The target was a bacterial Suppressor of fused-like domain-containing protein.

Target sequence: MALAQLSNEEQFSLDIRRTCLLGAYMNEWGMPESRIILSQTERNIHVEIYYFPATMQSGISRFVTVNLSQATRPSGEKVAVEWMLALPSDLGGVTLEQVNTYAADLITHHIENAPNSSIPRVMEPSTLAPAAWNANALLIDELRGENESLEHIYIGQEAVPLLWVIPITAHEADLILNQGIEEFDVHVENSDYSVIDPLRP

Starting nanobody, numbered sequentially: EVQLVESGGGVVQPGRSLRLSCAASGFILKKSPNHWVRQAPGKGLEWIGNIGGTKLYLYNPSLKSLVTISRDDSTNTLYLQMNSLRAEDTAIYYCARWGEDPNGDLYWGKGTLVTVSS

Folding the sequences together gives this model.
């Protein structure tokens, strides 16, 4: 039970981060519908994932993190960013529980196996993704399509980047890895499919 | 039983001030951030601001000069002070927070109506 085991100092820090991060998110997106907590006591990991459902205007479902930036990798480095996983209104045809499981698994994998590295970053196709999704790889990049105020969220003097996270296809992952993000951007520009649609071919 | 009850709404003239209250029972407000939100007629929810257990405050920038959020820990009550009220401040005002357990749901009350009218 991670929350009950946090020290007073850790609870104090988490309260500040919740206040600042949720404040920024809610100012832009309104009320989240739900949250889940990813907690690994032996690793001192406490990450919260909030679901902001799509509105009729936006069509974007958002799963955003609180306190991912304080998670510590096995190297001792902090993750130092927050994520926004973007999906269509229908959650790519799967249930909220399935998306929550995927998001939690992705974050666990990222903390454990990904060094701090430059953006954009690709995670190659994996079985973590829902079986129904053709987009079973992942892109982590600079925030796109959101108010500039969300690109970095300030907690005192600390500027925490909020990163854009989307499922991508194996082809798109190869394109980014071999030819760079600019070729992915051209690919997306020429596509009839939404870049956040995990069912796209 | 967890409950949030907003009060203090009513009809006020433009330019006046109003303080809203949110009484909490079944949990301790200072253990998690608490939010004020509002919904004007025909519009979506607008976040006003929040207060963390550490008394850090964050406000919607467009409202920052007009509102103040505070909390009285001895009465477990959250407050929203609104100044220089305008017709566009007419809305139902809600307080909201998540429960304390890992699966805690979002809690908010039935709201309190503020009507700014001359």
């Amino acid at each position: 039970m991670a929350l009950a085991q946090l020290s007073n100092e850790e609870q104090f820090s988490l309260d500040i981060r919740r206040t600042c991060l949720l404040g920024a998110y809610m100012n832009e997106w309104g009320m989240p519908e739900s949250r889940i907590i990813l907690s690994q006591t032996e690793r001192n990991i406490h990450v919260e994932i909030y679901y902001f459902p799509a509105t009729m205007q936006s069509g974007i479902s958002r799963f955003v993190t609180v306190n991912l930036s304080q998670a510590t990798r096995p190297s001792g480095e902090k993750v130092a960013v927050e994520w926004m996983l973007a999906l269509p209104s229908d959650l790519g045809g799967v249930t909220l529980e399935q998306v929550n499981t995927y998001a939690a698994d992705l974050i666990t994998h990222h903390i454990e196996n990904a060094p701090n590295s430059s953006i954009p970053r690709v995670m190659e196709p994996s079985t973590l993704a829902p079986a129904a999704w053709n987009a079973n790889a992942l892109l982590i990049d600079e925030l796109r399509g959101e108010n500039e105020s969300l690109e970095h969220i300030y907690i005192g003097q600390e500027a925490v980047p909020l990163l854009w996270v989307i499922p991508i296809t194996a082809h798109e992952a190869d394109l980014i890895l071999n030819q760079g993000i600019e070729e992915f951007d051209v690919h997306v520009e020429n596509s009839d499919y939404s870049v956040i649609d995990p069912l796209r071919p | 039983e967890v409950q949030l009850v907003e009060s203090g709404g009513g009809v006020v003239q433009p330019g006046r001030s109003l303080r809203l209250s949110c009484a909490a029972s079944g949990f301790i407000l200072k253990k998690s951030p608490n939010h004020w939100v509002r919904q004007a007629p025909g519009k979506g929810l607008e976040w006003i601001g929040n207060i963390g257990g550490t008394k850090l405050y964050l406000y919607n920038p467009s409202l920052k000069s007009l509102v103040t959020i505070s909390r009285d820990d001895s009465t477990n009550t959250l407050y929203l002070q609104m100044n220089s009220l305008r017709a566009e401040d007419t809305a139902i005002y809600y307080c909201a927070r998540w429960g304390e357990d890992p699966n805690g749901d979002l809690y908010w009350g039935k709201g309190t109506l503020v009507t700014v009218s001359s």

All structures and effects of sequence changes were computed predictions, not measurements.

## Step 1: All three CDRs

S32->G + G52->S + W98->L + G99->P made predicted binding far weaker. In the starting design, the first parent, W98 lay against target L22, M26, P32, R35 and Y50, and the G99 backbone hydrogen-bonded to target R35. S32 and G52 made only glancing contacts. Leucine offers less surface than tryptophan and proline restricts the backbone, so either could have disrupted CDR3, but the variant could not be placed reliably.

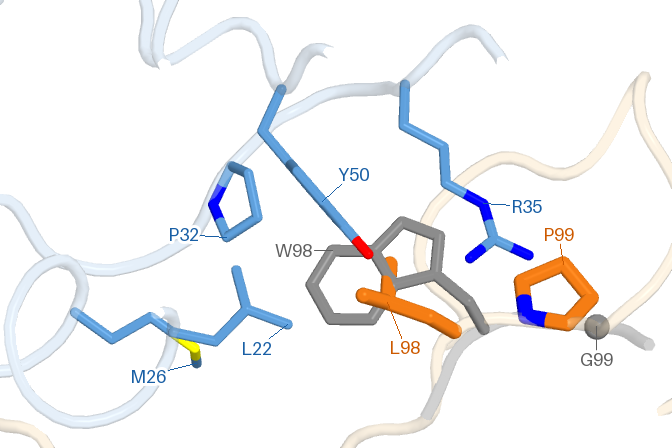
W98->L and G99->P near target L22, M26, P32, R35 and Y50, with old side chains gray, new ones orange and target residues blue. These views use one predicted model apiece and draw its polar contacts as dashes; some don't hold up in repeat predictions, and the text doesn't count them.

## Step 2: Positions 101 and 104

D101->E + G104->L was predicted to bind better and became the parent. Both old residues had only grazed target R35. L104 now rested against I37 on a target strand, while E101 brushed the target's first three residues. Binder P33 gained target T19, and W98 traded target M26 for S34. The hydrophobic contact with I37 may have helped, though neither change was tried alone.

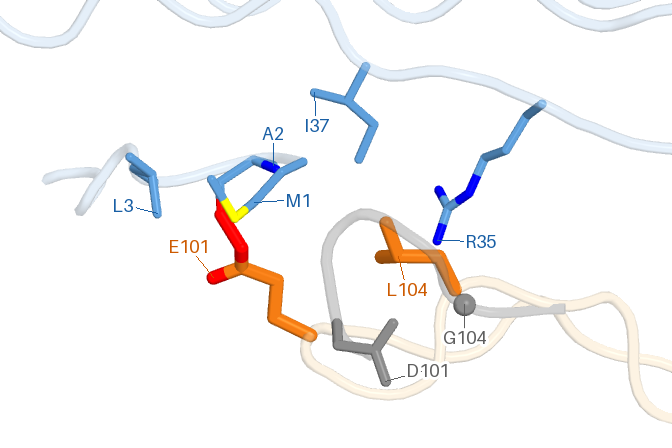
G104->L and D101->E with target M1, A2, L3, R35 and I37.

## Step 3: The CDR2 glycines

With G52->H + G53->K, predicted affinity was much lower. The parent's G52 sat close to D15 and T19 on a target helix, and its G53 backbone hydrogen-bonded to that aspartate. No dependable pose emerged, possibly because large side chains left the loop too little room to approach.

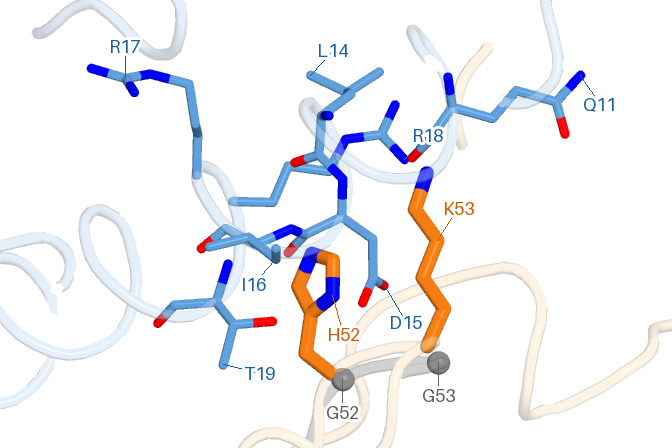
G52->H and G53->K laid onto the parent's pose, near target D15, I16, R18 and T19.

## Step 4: CDR2 and position 99

G52->K + G53->V + Y57->P + G99->S was predicted to bind far worse. The nanobody adopted a different pose, in which K52 and V53 had no lasting contact, so position 53 lost its bond to target D15. Position 57 had no stable contact before or after, and S99 kept the backbone bond to target R35. This suggested trouble in CDR2 without singling out a change.

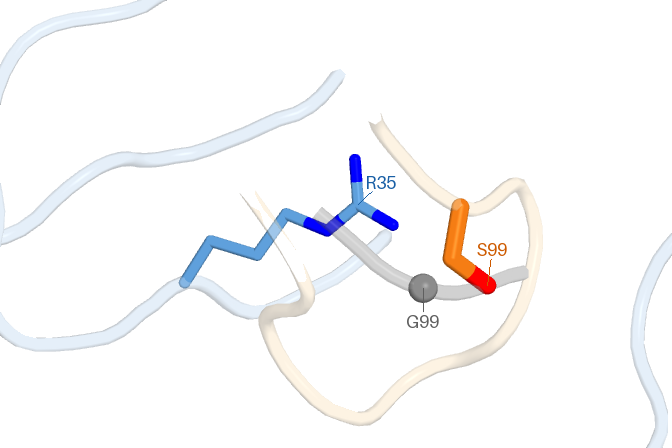
G99->S beside target R35.

## Step 5: Positions 53 and 100

G53->E + E100->W lowered predicted affinity sharply. In the parent, E100 formed a salt bridge with target R18, which tryptophan cannot make. Glutamate at 53 would also bring negative charge toward target D15. Both explanations were plausible, but there was no trustworthy pose to distinguish them.

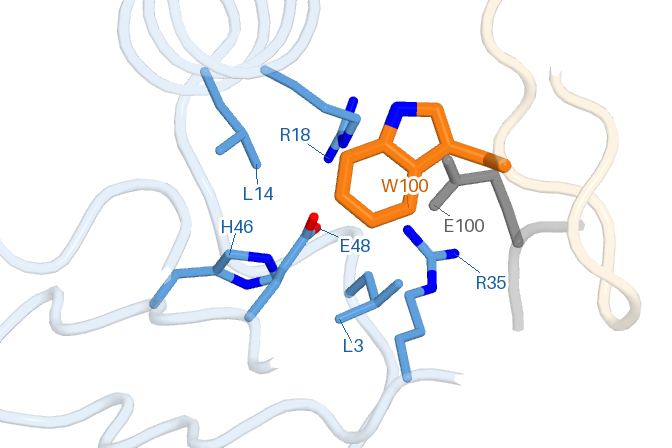
E100->W among target L3, L14, R18, R35, H46 and E48.

## Step 6: Positions 50 and 101

Predicted binding was far weaker after N50->E + E101->V. Binder N50 had hydrogen-bonded to the backbone of target T19, whereas E101 had only skimmed the target's N-terminus. Replacing a neutral amide with a longer, charged group beside the helix seemed the likelier cost, although the variant's placement was uncertain.

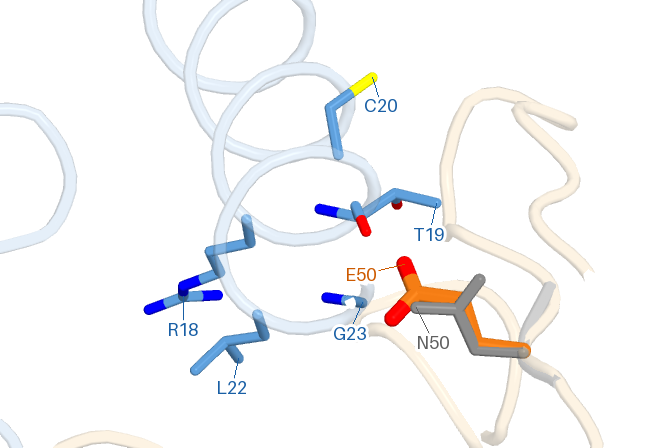
N50->E laid onto the parent's pose, with target R18, T19, C20, L22 and G23.

## Step 7: The latter half of CDR3

E101->G + L104->G + D105->K + L106->P raised predicted affinity, and all four changes were carried forward. The contact between L104 and target I37 gave way to backbone hydrogen bonds: G101 bonded to target R35, while G104 and P102 paired with the backbones of target R35 and I37, respectively. K105 lightly touched target E33 and S34, and P106 kept leucine's contact with target M31. Binder W98 gained target M26 and M31 but lost S34.

A strand's edge offers backbone partners, and the glycines may have let CDR3 bend to meet them. Since L104 was removed, it was evidently dispensable in this setting.

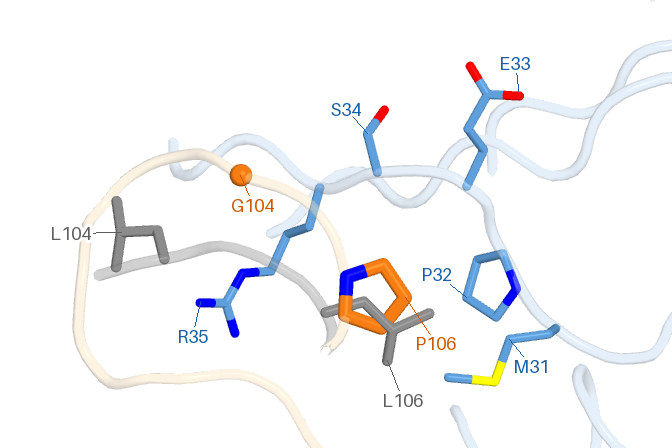
L104->G and L106->P along target M31 to R35, with the old binder laid onto the new pose.

## Step 8: Positions 33, 56, 98 and 104

The variant P33->S + L56->T + W98->Y + G104->D had much lower predicted affinity. In the parent, P33 met target R18 and T19, L56 covered target I16 and T19, and W98 filled the patch around target P32. The more polar replacements may have weakened this packing, and aspartate may have hindered the backbone pairing of G104 with target R35. The complex was too uncertain to tell.

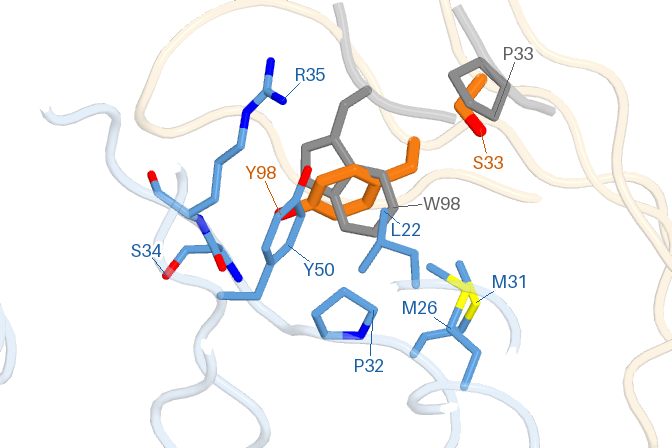
W98->Y and P33->S with target L22, M26, M31, P32, R35 and Y50.

## Step 9: Positions 33 and 98

P33->D + W98->T greatly weakened predicted binding and left no reliable pose. Aspartate might have paired with target R18, where P33 had rested, but any such benefit was insufficient. The variant lacked both proline's rigidity and the broad ring of W98, which had reached from target L22 and M26 to R35 and Y50.

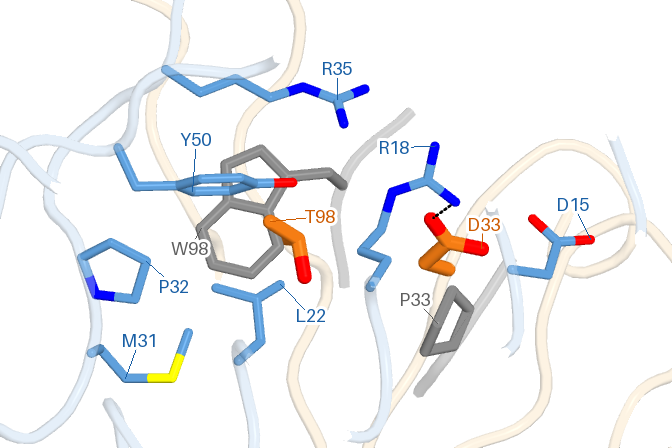
W98->T and P33->D near target D15, R18, L22, P32, R35 and Y50.

## Step 10: Positions 98 and 103

W98->V + N103->Y was predicted to bind much worse. The parent's N103 lay against target I36, and W98 occupied its largely hydrophobic patch. Valine is hydrophobic too, but was probably too short to span that surface. With no credible pose, a cost from the tyrosine could not be excluded.

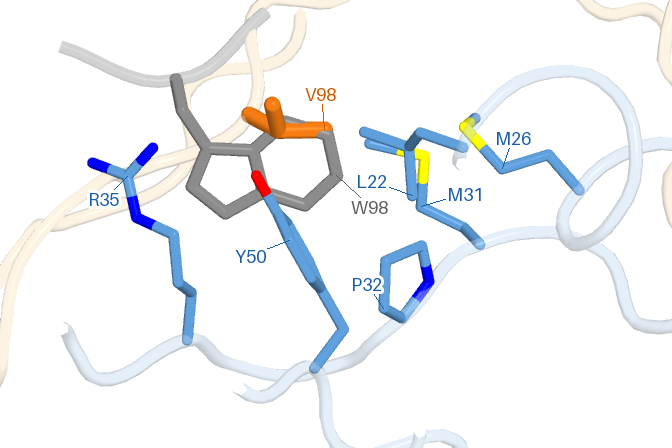
W98->V laid onto the parent's pose, among target L22, M26, M31, P32, R35 and Y50.

## Step 11: Leucines in CDR2

Predicted affinity fell steeply with G52->L + G53->L, and the binder found no convincing placement. These uncharged replacements fared poorly, like the pairs in steps 3 and 4. Charge alone was therefore an unlikely explanation. More probably, the close approach to target D15 and T19 depended on the small size or backbone freedom of at least one glycine.

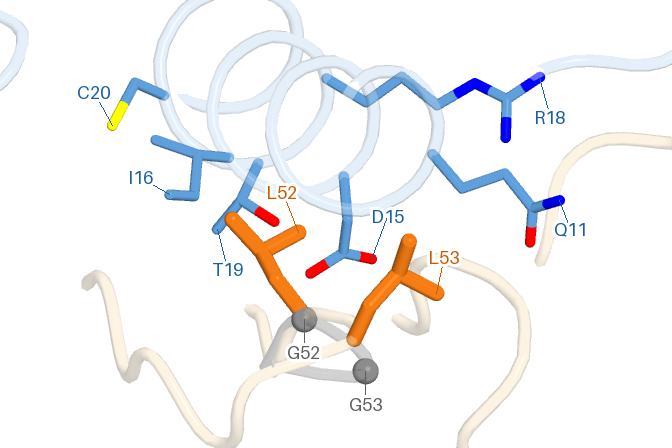
G52->L and G53->L laid onto the parent's pose, beside target Q11, D15, I16, R18 and T19.

## Step 12: The CDR3 prolines

P102->R + P106->L gave far weaker predicted binding. Yet R102 kept the backbone pairing with target I37, and L106 still met target M31. Elsewhere, binder V37 and L45 gained M31, P33 lost target T19, and W98 exchanged target M26 and M31 for S34. These mixed shifts did not readily explain so large a drop. One or both prolines may have helped hold the loop's shape.

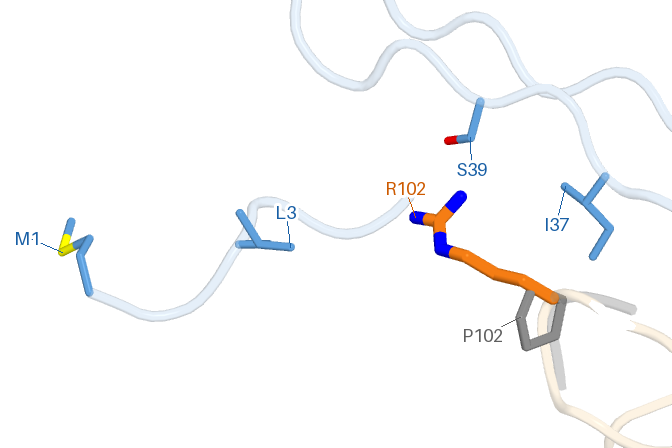
P102->R with target M1, L3, I37 and S39.

## Step 13: Positions 96 and 103

A96->W + N103->D strengthened predicted binding and gave the next parent. Where A96 had reached only target M31, W96 covered M26, M31 and P32. Binder W98 gave up those two methionines and gained target S34, while framework V37 and L45 closed onto M31. D103 lost asparagine's contact with target I36, and G101 lost its bond to target R35. Flexible methionines fit well around aromatic rings, so the added packing plausibly outweighed the losses, though W96 was not tested separately.

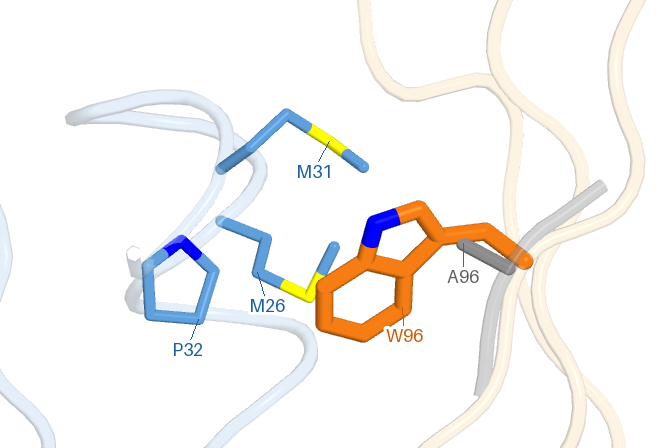
A96->W against target M26, M31 and P32.

## Step 14: Positions 50 and 53

With N50->Y + G53->E, the nanobody was predicted to bind far worse. Y50 still hydrogen-bonded to target T19. E53 kept the backbone bond to target D15, touched Q11 and formed a salt bridge with R18, but its charge lay close to that of D15. The pose shifted, adding some contacts while binder P33, H35 and L45 lost target T19, M26 and M31, respectively. Repulsion and displaced packing may have cost more than the new bonds supplied.

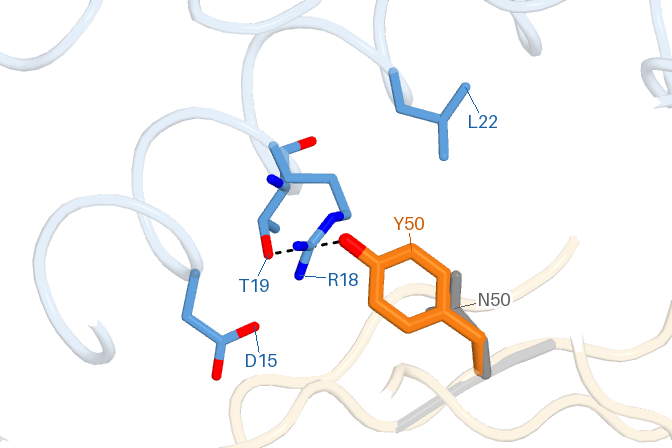
N50->Y near target D15, R18, T19 and L22, with the old binder laid onto the new pose.

## Step 15: Positions 33, 54, 98 and 100

P33->N + T54->D + W98->V + E100->D left predicted affinity far lower. The parent's T54 had nestled against target F12 and D15, bonding to D15 through both backbone and side chain, so aspartate there risked repulsion. The packing of P33 and W98 was also at stake, whereas E100 had no persistent contact in this parent. The variant's pose was unresolved, as was each change's share of the loss.

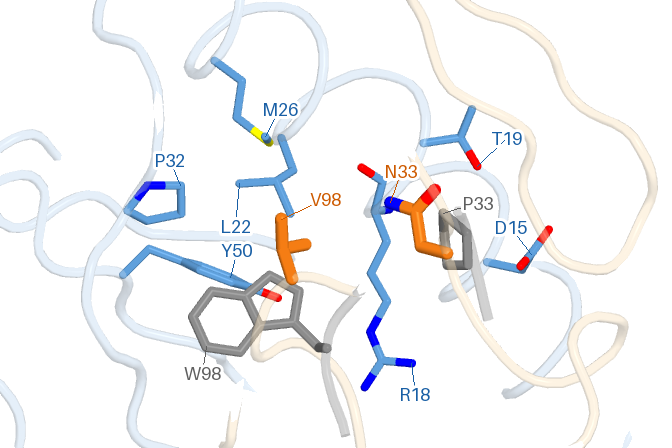
W98->V and P33->N laid onto the parent's pose, with target R18, T19, L22, M26, P32 and Y50.

## Step 16: Positions 35 and 50

H35->L + N50->T weakened predicted binding greatly. L35 kept histidine's contact with target M26 but lost L22, and T50 touched target T19 without asparagine's hydrogen bond. Binder L58 gained T19 as P33 lost it, P61 met target N27 as N60 lost its bond there, and W96 lost target M26. The original pair probably fitted the helix more precisely.

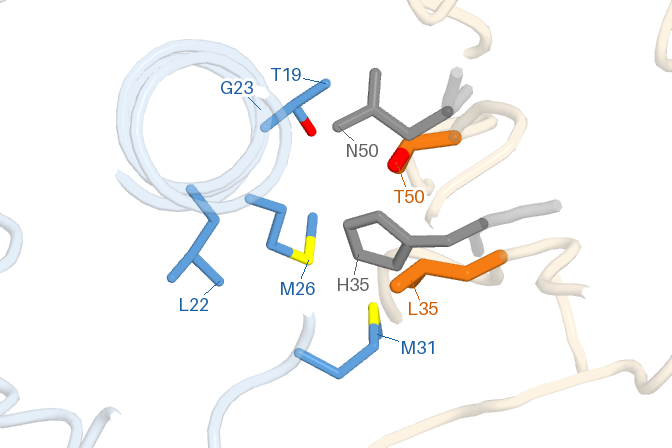
H35->L and N50->T with target T19, L22, G23, M26 and M31.

## What the predictions favored

The best design came from step 13 and was predicted to bind far better than the start. It carried A96->W + D101->G + N103->D + D105->K + L106->P, with position 104 back at glycine.

Final sequence: EVQLVESGGGVVQPGRSLRLSCAASGFILKKSPNHWVRQAPGKGLEWIGNIGGTKLYLYNPSLKSLVTISRDDSTNTLYLQMNSLRAEDTAIYYCWRWGEGPDGKPYWGKGTLVTVSS

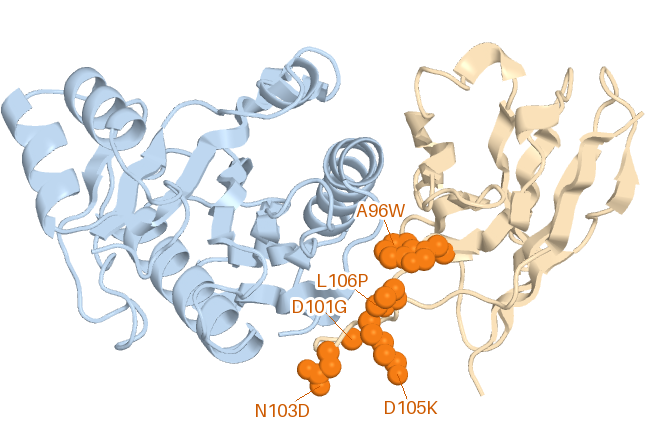
The final complex, with the target pale blue, the binder pale orange and side chains that differ from the start as orange spheres.

Along the target's helical face, the predictions favored keeping binder G52 and G53 small, with neutral hydrogen-bonding side chains at T54, N50 and N60 for target D15, T19 and N27. Binder P33, H35, W47, L56 and L58 supplied the surrounding packing. Around target M26, M31, P32 and Y50, they favored large aromatics at binder 96 and 98, supported by hydrophobic V37 and L45. Beside the target strand, they favored a CDR3 rich in glycine and proline, with the G99 backbone bonded to target R35.

Because changes always came in groups, the warnings applied to combinations. The predictions disfavored those that added bulk at binder 52 and 53, placed acids near target D15, shrank W98, replaced N50 or P33, or removed both CDR3 prolines.